# Ranking nanobody variants against a Prevotellaceae pyrophosphokinase

The target was 2-amino-4-hydroxy-6-hydroxymethyldihydropteridine pyrophosphokinase from Prevotellaceae.

Target sequence: MAENKKLILSLGSNYNHEKNITEAISLLKKMFGKDDIVFSRQLWTNPIDIKSDKFLNCILFTHTSCGLDEVEKNMKELERICGRTKEEKKENIIKIDIDILQYGDLKLHDKDWARGYVKELMKECPF

Starting nanobody, numbered sequentially: EVQLVESGGGVVQPGGSLRLSCAASGFTFSSYVQMWYRQAAGIERELIASIFRSGSTNYVDSVKGRFTISRDNSENTMYLQMNSLRAEDTGLYYCAKIEQIWDEDDIGTDSIIYWGQGTLVTVSS

Backbone model:
């Protein structure tokens, strides 16, 4: 049997923040199952490297039997469903951004792990 | 109001076993994750085991293969079976539970951790 992998996702939005975060959580709940998903509280940050409105952030914890490539494809599709477009990104509008912080024992986006909001929200990690 | 009460702590020799229990009570309850933490003297409380509502379990490396988390949903009780105990397992053991707050549209807006009072485990030579 394929082993279930820990999956840690970072969600961020700088536009219609609560609506876009909650829509993404709802879709992720359908994808992974309500009984195997935990989300953190939501936390505001200032944008880094772009001129935009503040970000609302949430970290989501779950398990998956999918491979990393499949998870990456699914997260990009979820971003597309939530309305993220190339034109809006060029204008610094991020309706939803979903990053894989950890897959199994593999940590990704190393610079994000050093950020204060990630450290704060990871206090709610059930792994 | 949710209350968590641990029991089963005590003194045991190295290599011994203990089974901890965590009884939960409350009128309304939507537990998504149930957890065991431990706190050794001079150290921050650490998560050692968790079980999701789905049944998925997770353990810190230092206890894998020795400790088993389980639960009895009909009795609203969680357990930690501790085998092959070592001196470094000595500490205060807490159960904890994460509840997530959902609005009327089934959208999660917050999460809250409830803690027990702790039960002492001493592994002495």
């Amino acid at each position: 049997m394929a082993e279930n992998k820990k999956l840690i996702l970072s969600l961020g939005s700088n536009y219609n923040h609560e609506k876009n975060i909650t829509e993404a959580i709802s879709l992720l709940k359908k994808m992974f199952g309500k009984d195997d998903i935990v989300f953190s509280r939501q936390l505001w940050t200032n944008p880094i490297d772009i001129k935009s409105d503040k970000f609302l952030n949430c970290i989501l914890f779950t398990h998956t039997s999918c491979g990393l490539d499949e998870v990456e494809k699914n997260m990009k599709e979820l971003e597309r469903i939530c309305g993220r477009t190339k034109e809006e990104k060029k204008e610094n509008i991020i309706k939803i951004d979903i990053d894989i912080l950890q897959y199994g024992d593999l940590k990704l986006h190393d610079k994000d792990w050093a950020r204060g909001y990630v450290k704060e929200l990871m206090k709610e990690c059930p792994f | 109001e949710v209350q968590l009460v641990e029991s089963g702590g005590g003194v045991v020799q190295p290599g011994g076993s203990l089974r901890l229990s965590c009884a939960a009570s409350g009128f309304t309850f939507s537990s998504y994750v149930q957890m065991w933490y431990r706190q050794a003297a001079g150290i921050e409380r650490e998560l050692i085991a968790s079980i999701f509502r789905s049944g998925s379990t997770n353990y810190v490396d230092s206890v894998k293969g020795r400790f088993t988390i389980s639960r009895d949903n009909s009795e609203n009780t969680m357990y930690l079976q501790m085998n092959s105990l070592r001196a470094e397992d000595t500490g205060l053991y807490y159960c904890a539970k994460i509840e997530q707050i959902w609005d009327e549209d089934d959208i999660g807006t917050d999460s809250i951790i409830y803690w027990g009072q702790g039960t002492l485990v001493t592994v002495s030579s």

Nothing was measured in the lab: every structure and outcome was a computer prediction.

## Mutant 1

Benchmarked against the starting design, Trp102→Phe/Gly108→Asn/Ile113→Trp ranked higher for predicted binding. Among these CDR3 positions, 102 lost its packing on target Lys29 and Phe39, 108 still only grazed the surface, and the larger Trp113 reached target Glu124. No single edit could be credited, and all three were carried forward.

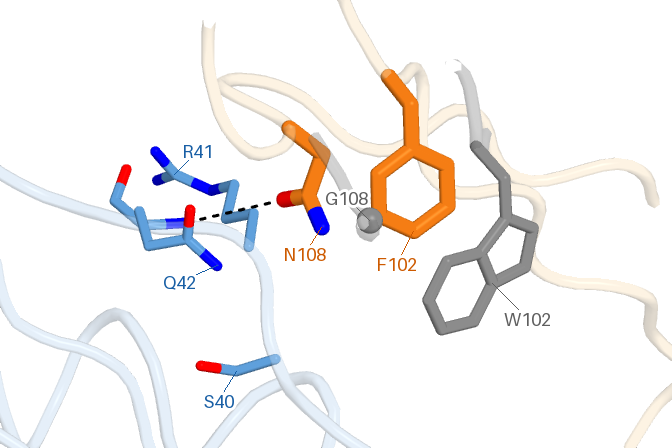
Trp102→Phe/Gly108→Asn near target Ser40, Arg41 and Gln42, with old side chains gray, new ones orange and target residues blue. Only one of the repeated predictions is pictured each time, with dashes for its possible hydrogen bonds; the text follows the consensus of the predictions, so the two can differ.

## Mutant 2

Where Ser111→Val was made, predicted affinity fell sharply. This CDR3 serine had hydrogen-bonded to target Glu124, whereas valine only brushed target Phe39 and Arg41. Removing the hydroxyl probably deprived the carboxylate of an important partner.

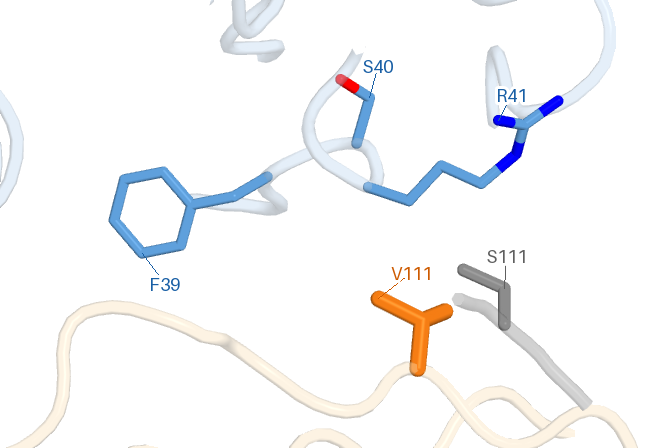
Ser111→Val beside target Phe39, Ser40 and Arg41.

## Mutant 3

The complex bearing Phe52→Gly was predicted to be far looser than with the best design so far. The CDR2 ring had rested against target Asp36, Val38, His63, Pro126 and Phe127. Glycine had no side chain to fill that largely nonpolar space, which may explain why no reliable binding arrangement emerged.

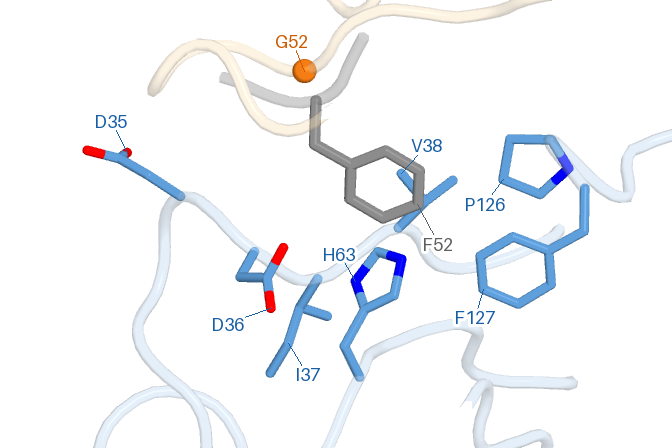
Phe52→Gly overlaid on the earlier pose, among target Asp36, Val38, His63, Pro126 and Phe127.

## Mutant 4

In this binder, Ser50→Asp/Gln100→Ser greatly reduced predicted binding. Ser50 in CDR2 and Gln100 in CDR3 had hydrogen-bonded to the target backbone at Pro126 and Phe39, respectively. The mutant could not be placed with confidence. Aspartate's inability to donate a hydrogen bond, serine's shorter reach, or both may have been responsible.

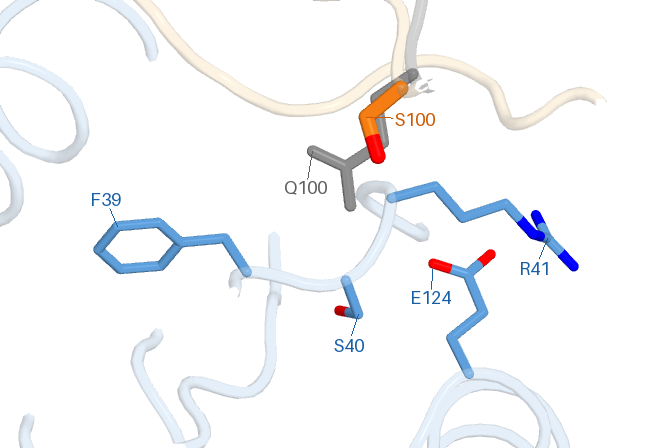
Gln100→Ser overlaid on the earlier pose, near target Phe39, Ser40, Arg41 and Glu124.

## Mutant 5

If the binder carried Ser50→Tyr/Ser111→Gln, its complex was expected to form far less readily. The two serines had bonded to the target's Pro126 backbone and Glu124. Their replacements could also donate hydrogen bonds, so excess bulk was a plausible cause, though the new contacts remained uncertain.

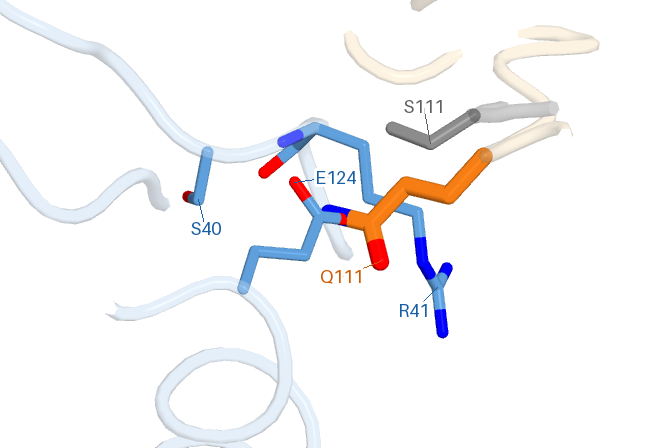
Ser111→Gln overlaid on the earlier pose, near target Ser40, Arg41 and Glu124.

## Mutant 6

Against the best design so far, Phe52→Pro/Asp106→Lys/Ser111→Ala ranked far lower for predicted binding. Asp106 in CDR3 had held no steady contact, but the other edits removed an aromatic ring and a hydroxyl whose losses had each been costly alone. No dependable pose emerged, and the charge reversal could not be judged separately.

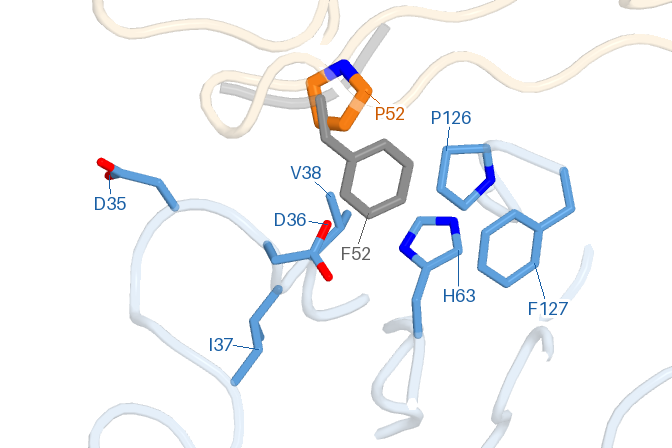
Phe52→Pro overlaid on the earlier pose, among target Val38, His63, Pro126 and Phe127.

## Mutant 7

Where Ser54→Gly was made, predicted affinity climbed. This CDR2 position kept its backbone hydrogen bond with target Asp35 but gave up its packing and its bond to target Asp36. Elsewhere, binder Ile107 gained packing on target Leu56, and binder Asn108 bonded to the backbone of target Ser40, while binder Ser56 and Trp113 lost contacts. Glycine's backbone freedom may have let the binder settle more favorably. The edit was kept.

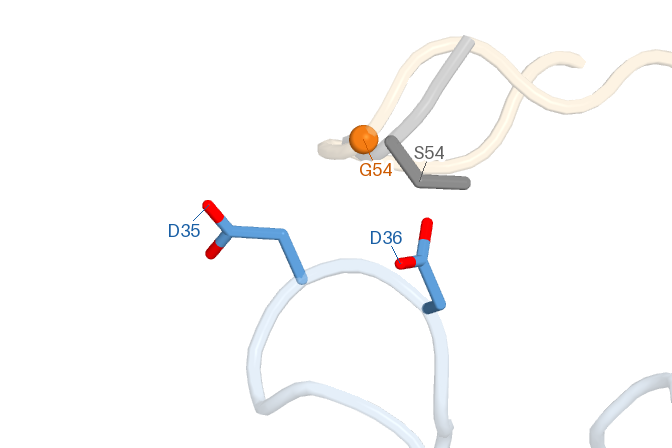
Ser54→Gly beside target Asp35 and Asp36.

## Mutant 8

The complex bearing Asp105→Gly was predicted to be looser than with the best design so far. The edit removed a CDR3 negative charge from beside target Glu18, normally a relief. However, it also removed packing on that residue, and binder Asn108 lost its bond to target Ser40. These losses may have outweighed the reduced repulsion.

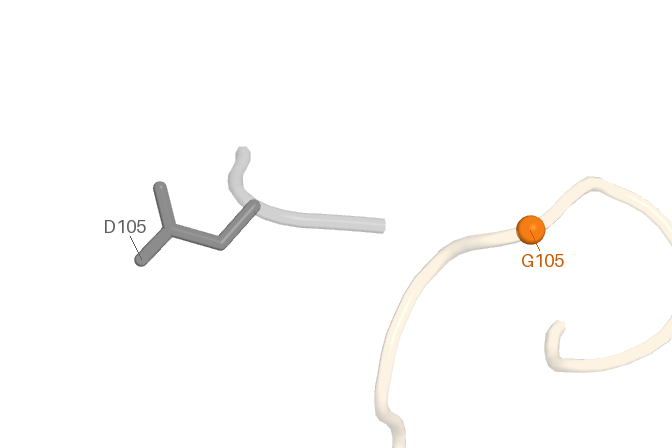
Asp105→Gly, with no target residue close enough to be drawn.

## Mutant 9

In this binder, Phe52→Leu/Ser111→Asp sharply reduced predicted binding. Leucine offered less surface than the ring to the target patch around Val38 and Pro126, and aspartate put a negative charge where serine had bonded to target Glu124. Either could explain why the binder found no convincing placement.

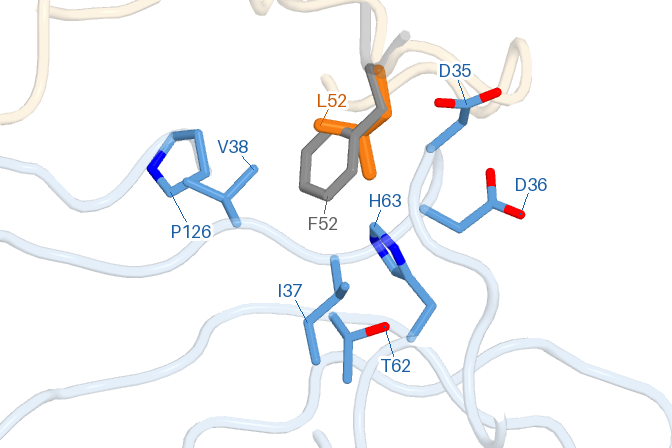
Phe52→Leu overlaid on the earlier pose, among target Asp36, Ile37, Val38, His63 and Pro126.

## Mutant 10

If the binder carried Asp106→Gly/Asn108→Val/Trp113→Arg, its complex was expected to form much less readily. Within CDR3, Gly106 removed a like charge near target Glu18, and Val108 lost the bond to target Ser40 but retained backbone pairing with target Gln42. Arg113 bonded to the backbone of target Lys123, which tryptophan had only skimmed. These mixed changes did not explain so large a drop.

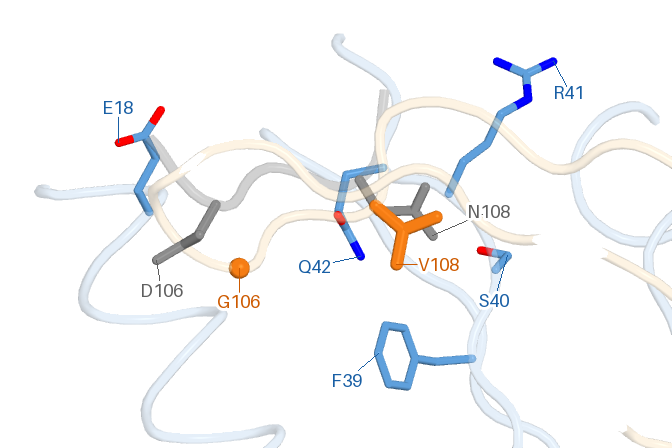
Asp106→Gly/Asn108→Val near target Glu18 and Phe39 through Gln42.

## Mutant 11

Compared with the best design so far, Trp113→Tyr ranked far lower for predicted binding. Both rings made only glancing contact with target Lys123 and Glu124, yet binder Asn108 lost contacts with target Ser40, Arg41 and Gln42. The larger tryptophan may therefore have helped hold CDR3 in shape, a role that its direct contacts would not reveal.

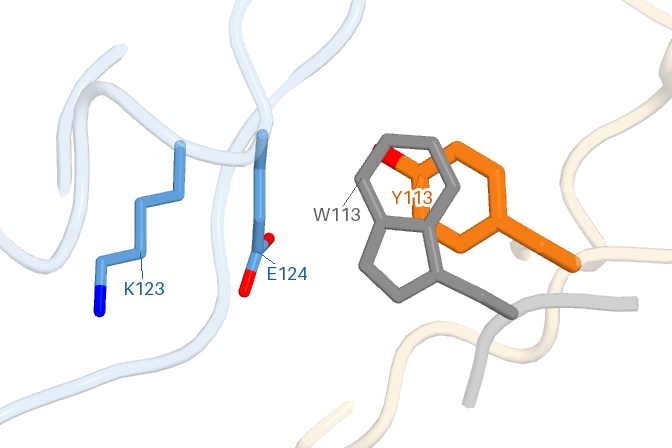
Trp113→Tyr beside target Lys123 and Glu124.

## Mutant 12

Where Gly54→Ala/Thr109→Phe was made, predicted affinity declined. Ala54 added packing on target Asp35 and Asp36. In CDR3, Thr109 had scarcely reached target Arg41, whereas Phe109 lay against target Ile21, Ile25, Phe39 and Gln42. The binder shifted, however, and its Ile107 left target Gln42 and Leu56, suggesting that the new packing displaced more useful contacts.

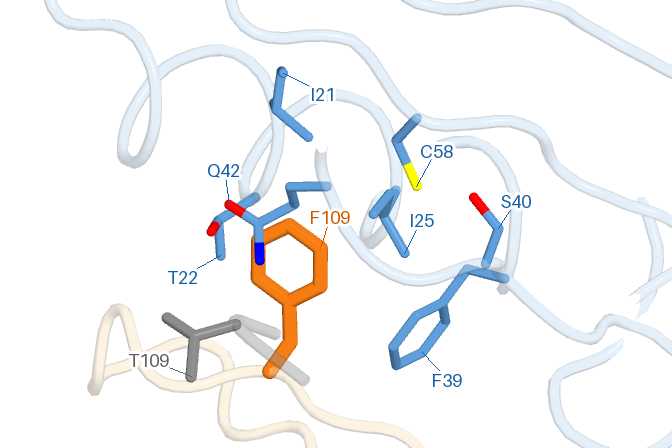
Thr109→Phe among target Ile21, Ile25, Phe39 and Gln42.

## Mutant 13

The complex bearing Ser50→Met was predicted to be far looser than with the best design so far. Methionine could not replace the serine's hydrogen bond to the backbone of target Pro126, and its length may have crowded the site. The resulting pose was too uncertain to interpret.

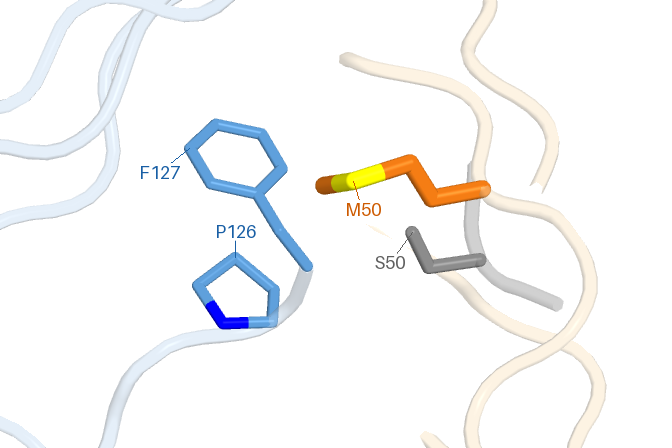
Ser50→Met beside target Pro126 and Phe127.

## Mutant 14

In this binder, Phe102→Trp/Asp106→Gly boosted predicted binding. Phe102 had made no lasting contact, whereas the restored tryptophan leaned on target Phe39, as binder Gln100 now did too. Gly106 removed one negative charge near target Glu18, and binder Asp105 no longer held its charge close by. Better packing, less repulsion or both may have helped, and the pair was carried forward.

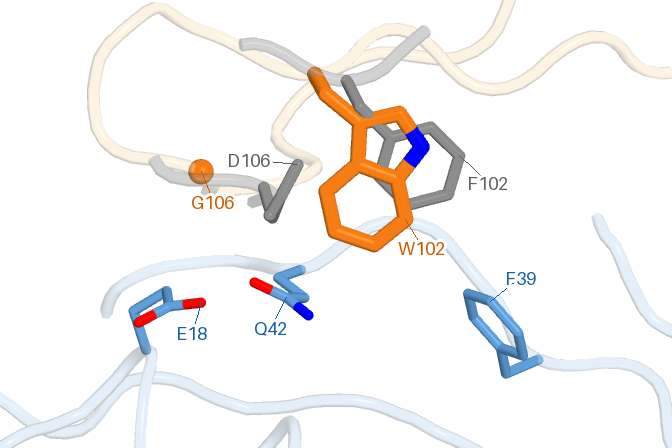
Phe102→Trp/Asp106→Gly near target Glu18, Phe39 and Gln42.

## Mutant 15

If the binder carried Gly54→Ala/Asn58→Glu/Ile107→Pro, its complex was expected to form far less readily. Gly54 had paired with target Asp35, Asn58 in CDR2 had bonded to target His63, and Ile107 had nestled against target Glu18, Gln42 and Leu56. Without a trustworthy pose, the effects of added charge and a stiffer backbone could not be separated.

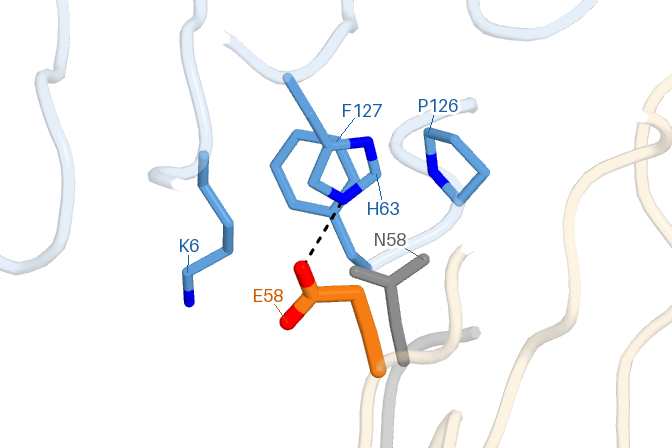
Asn58→Glu near target Lys6, His63, Pro126 and Phe127.

## Mutant 16

Benchmarked against the best design so far, Asp105→Gly ranked about equally for predicted binding. Aspartate and glycine alike only brushed target Glu18. The same edit had been costly in mutant 8, but here there was apparently little packing left to lose. Asp105 stayed.

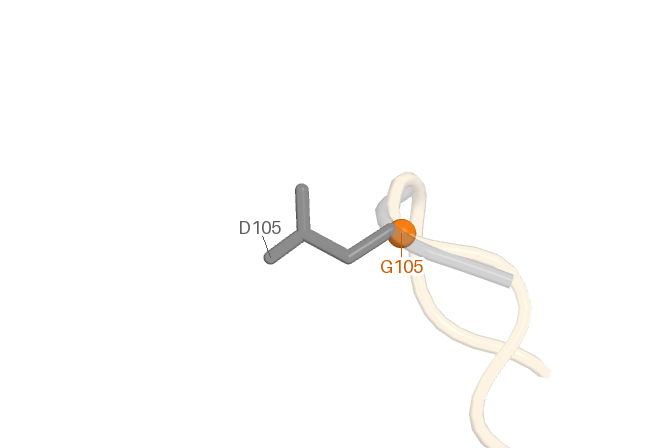
Asp105→Gly, with no target residue near enough to appear.

## Mutant 17

Where Phe52→Tyr/Ile98→Leu was made, predicted affinity dropped steeply. Tyrosine added a hydroxyl to a ring closely surrounded by the target, while leucine changed the branching of a CDR3 side chain that had rested on target Glu124. No reliable pose remained, suggesting that at least one site required a precise fit.

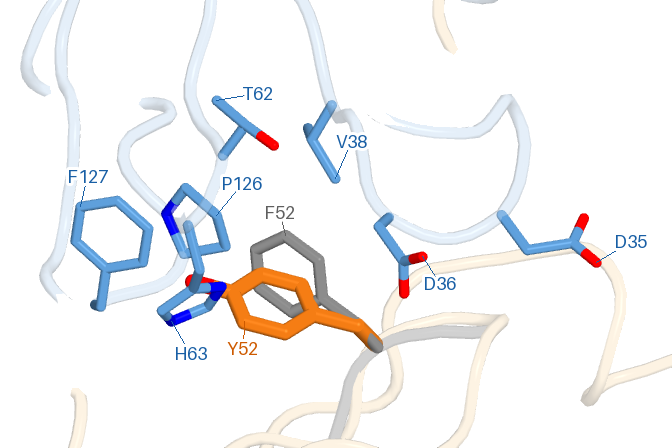
Phe52→Tyr overlaid on the earlier pose, among target Val38, His63, Pro126 and Phe127.

## Mutant 18

The complex bearing Arg53→Lys/Asn58→Ser was predicted to be much looser than with the best design so far. In CDR2, Lys53 preserved arginine's salt bridge and backbone bond with target Asp35. Ser58 still touched target Phe127 but lost the hydrogen bond to target His63, making it the likelier cause, although neither edit was tested alone.

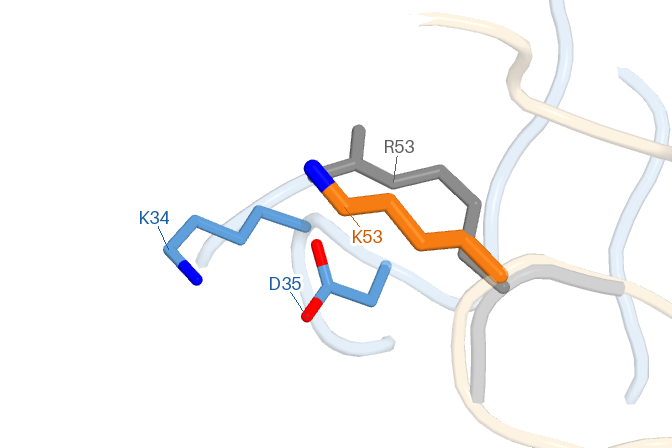
Arg53→Lys beside target Lys34 and Asp35.

## What the predictions favored

The best design overall was mutant 14, which ranked far above the start for predicted binding and differed from it by Ser54→Gly/Asp106→Gly/Gly108→Asn/Ile113→Trp.

Final sequence: EVQLVESGGGVVQPGGSLRLSCAASGFTFSSYVQMWYRQAAGIERELIASIFRGGSTNYVDSVKGRFTISRDNSENTMYLQMNSLRAEDTGLYYCAKIEQIWDEDGINTDSIWYWGQGTLVTVSS

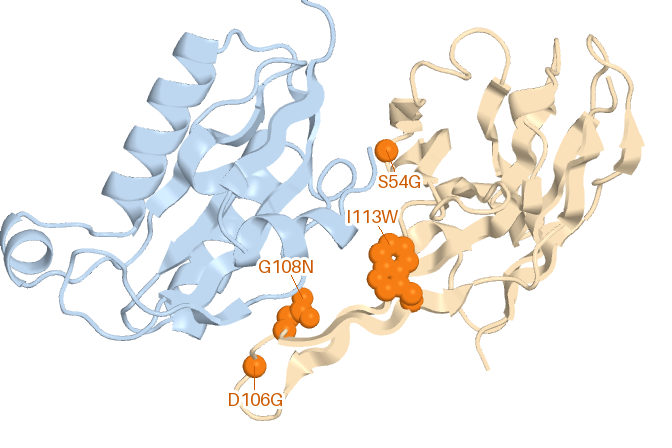
The final complex, with the target pale blue, the binder pale orange and side chains that differ from the start as orange spheres.

In CDR2, the predictions favored phenylalanine at 52 against target Val38, His63, Pro126 and Phe127, a patch also contacted by binder Val33, Met35 and Leu47. They preferred a small hydrogen-bond donor, serine, at 50 and glycine at 54. Binder Arg53 supplied a positive charge for target Asp35, and binder Asn58 an amide for target His63, though neither was varied alone.

In CDR3, they favored the Ser111 hydroxyl for target Glu124 and tryptophan at 113. Less direct evidence supported an aromatic Trp102 on target Phe39, an uncharged Gly106 near target Glu18, a nonpolar Ile107 on target Leu56 and a hydrogen-bonding Asn108 along target Gln42.

The predictions argued against enlarging binder Ser50 or replacing binder Phe52, Ser111 or Trp113. They also discouraged adding packing or removing a repulsive charge when doing so cost existing CDR3 contacts.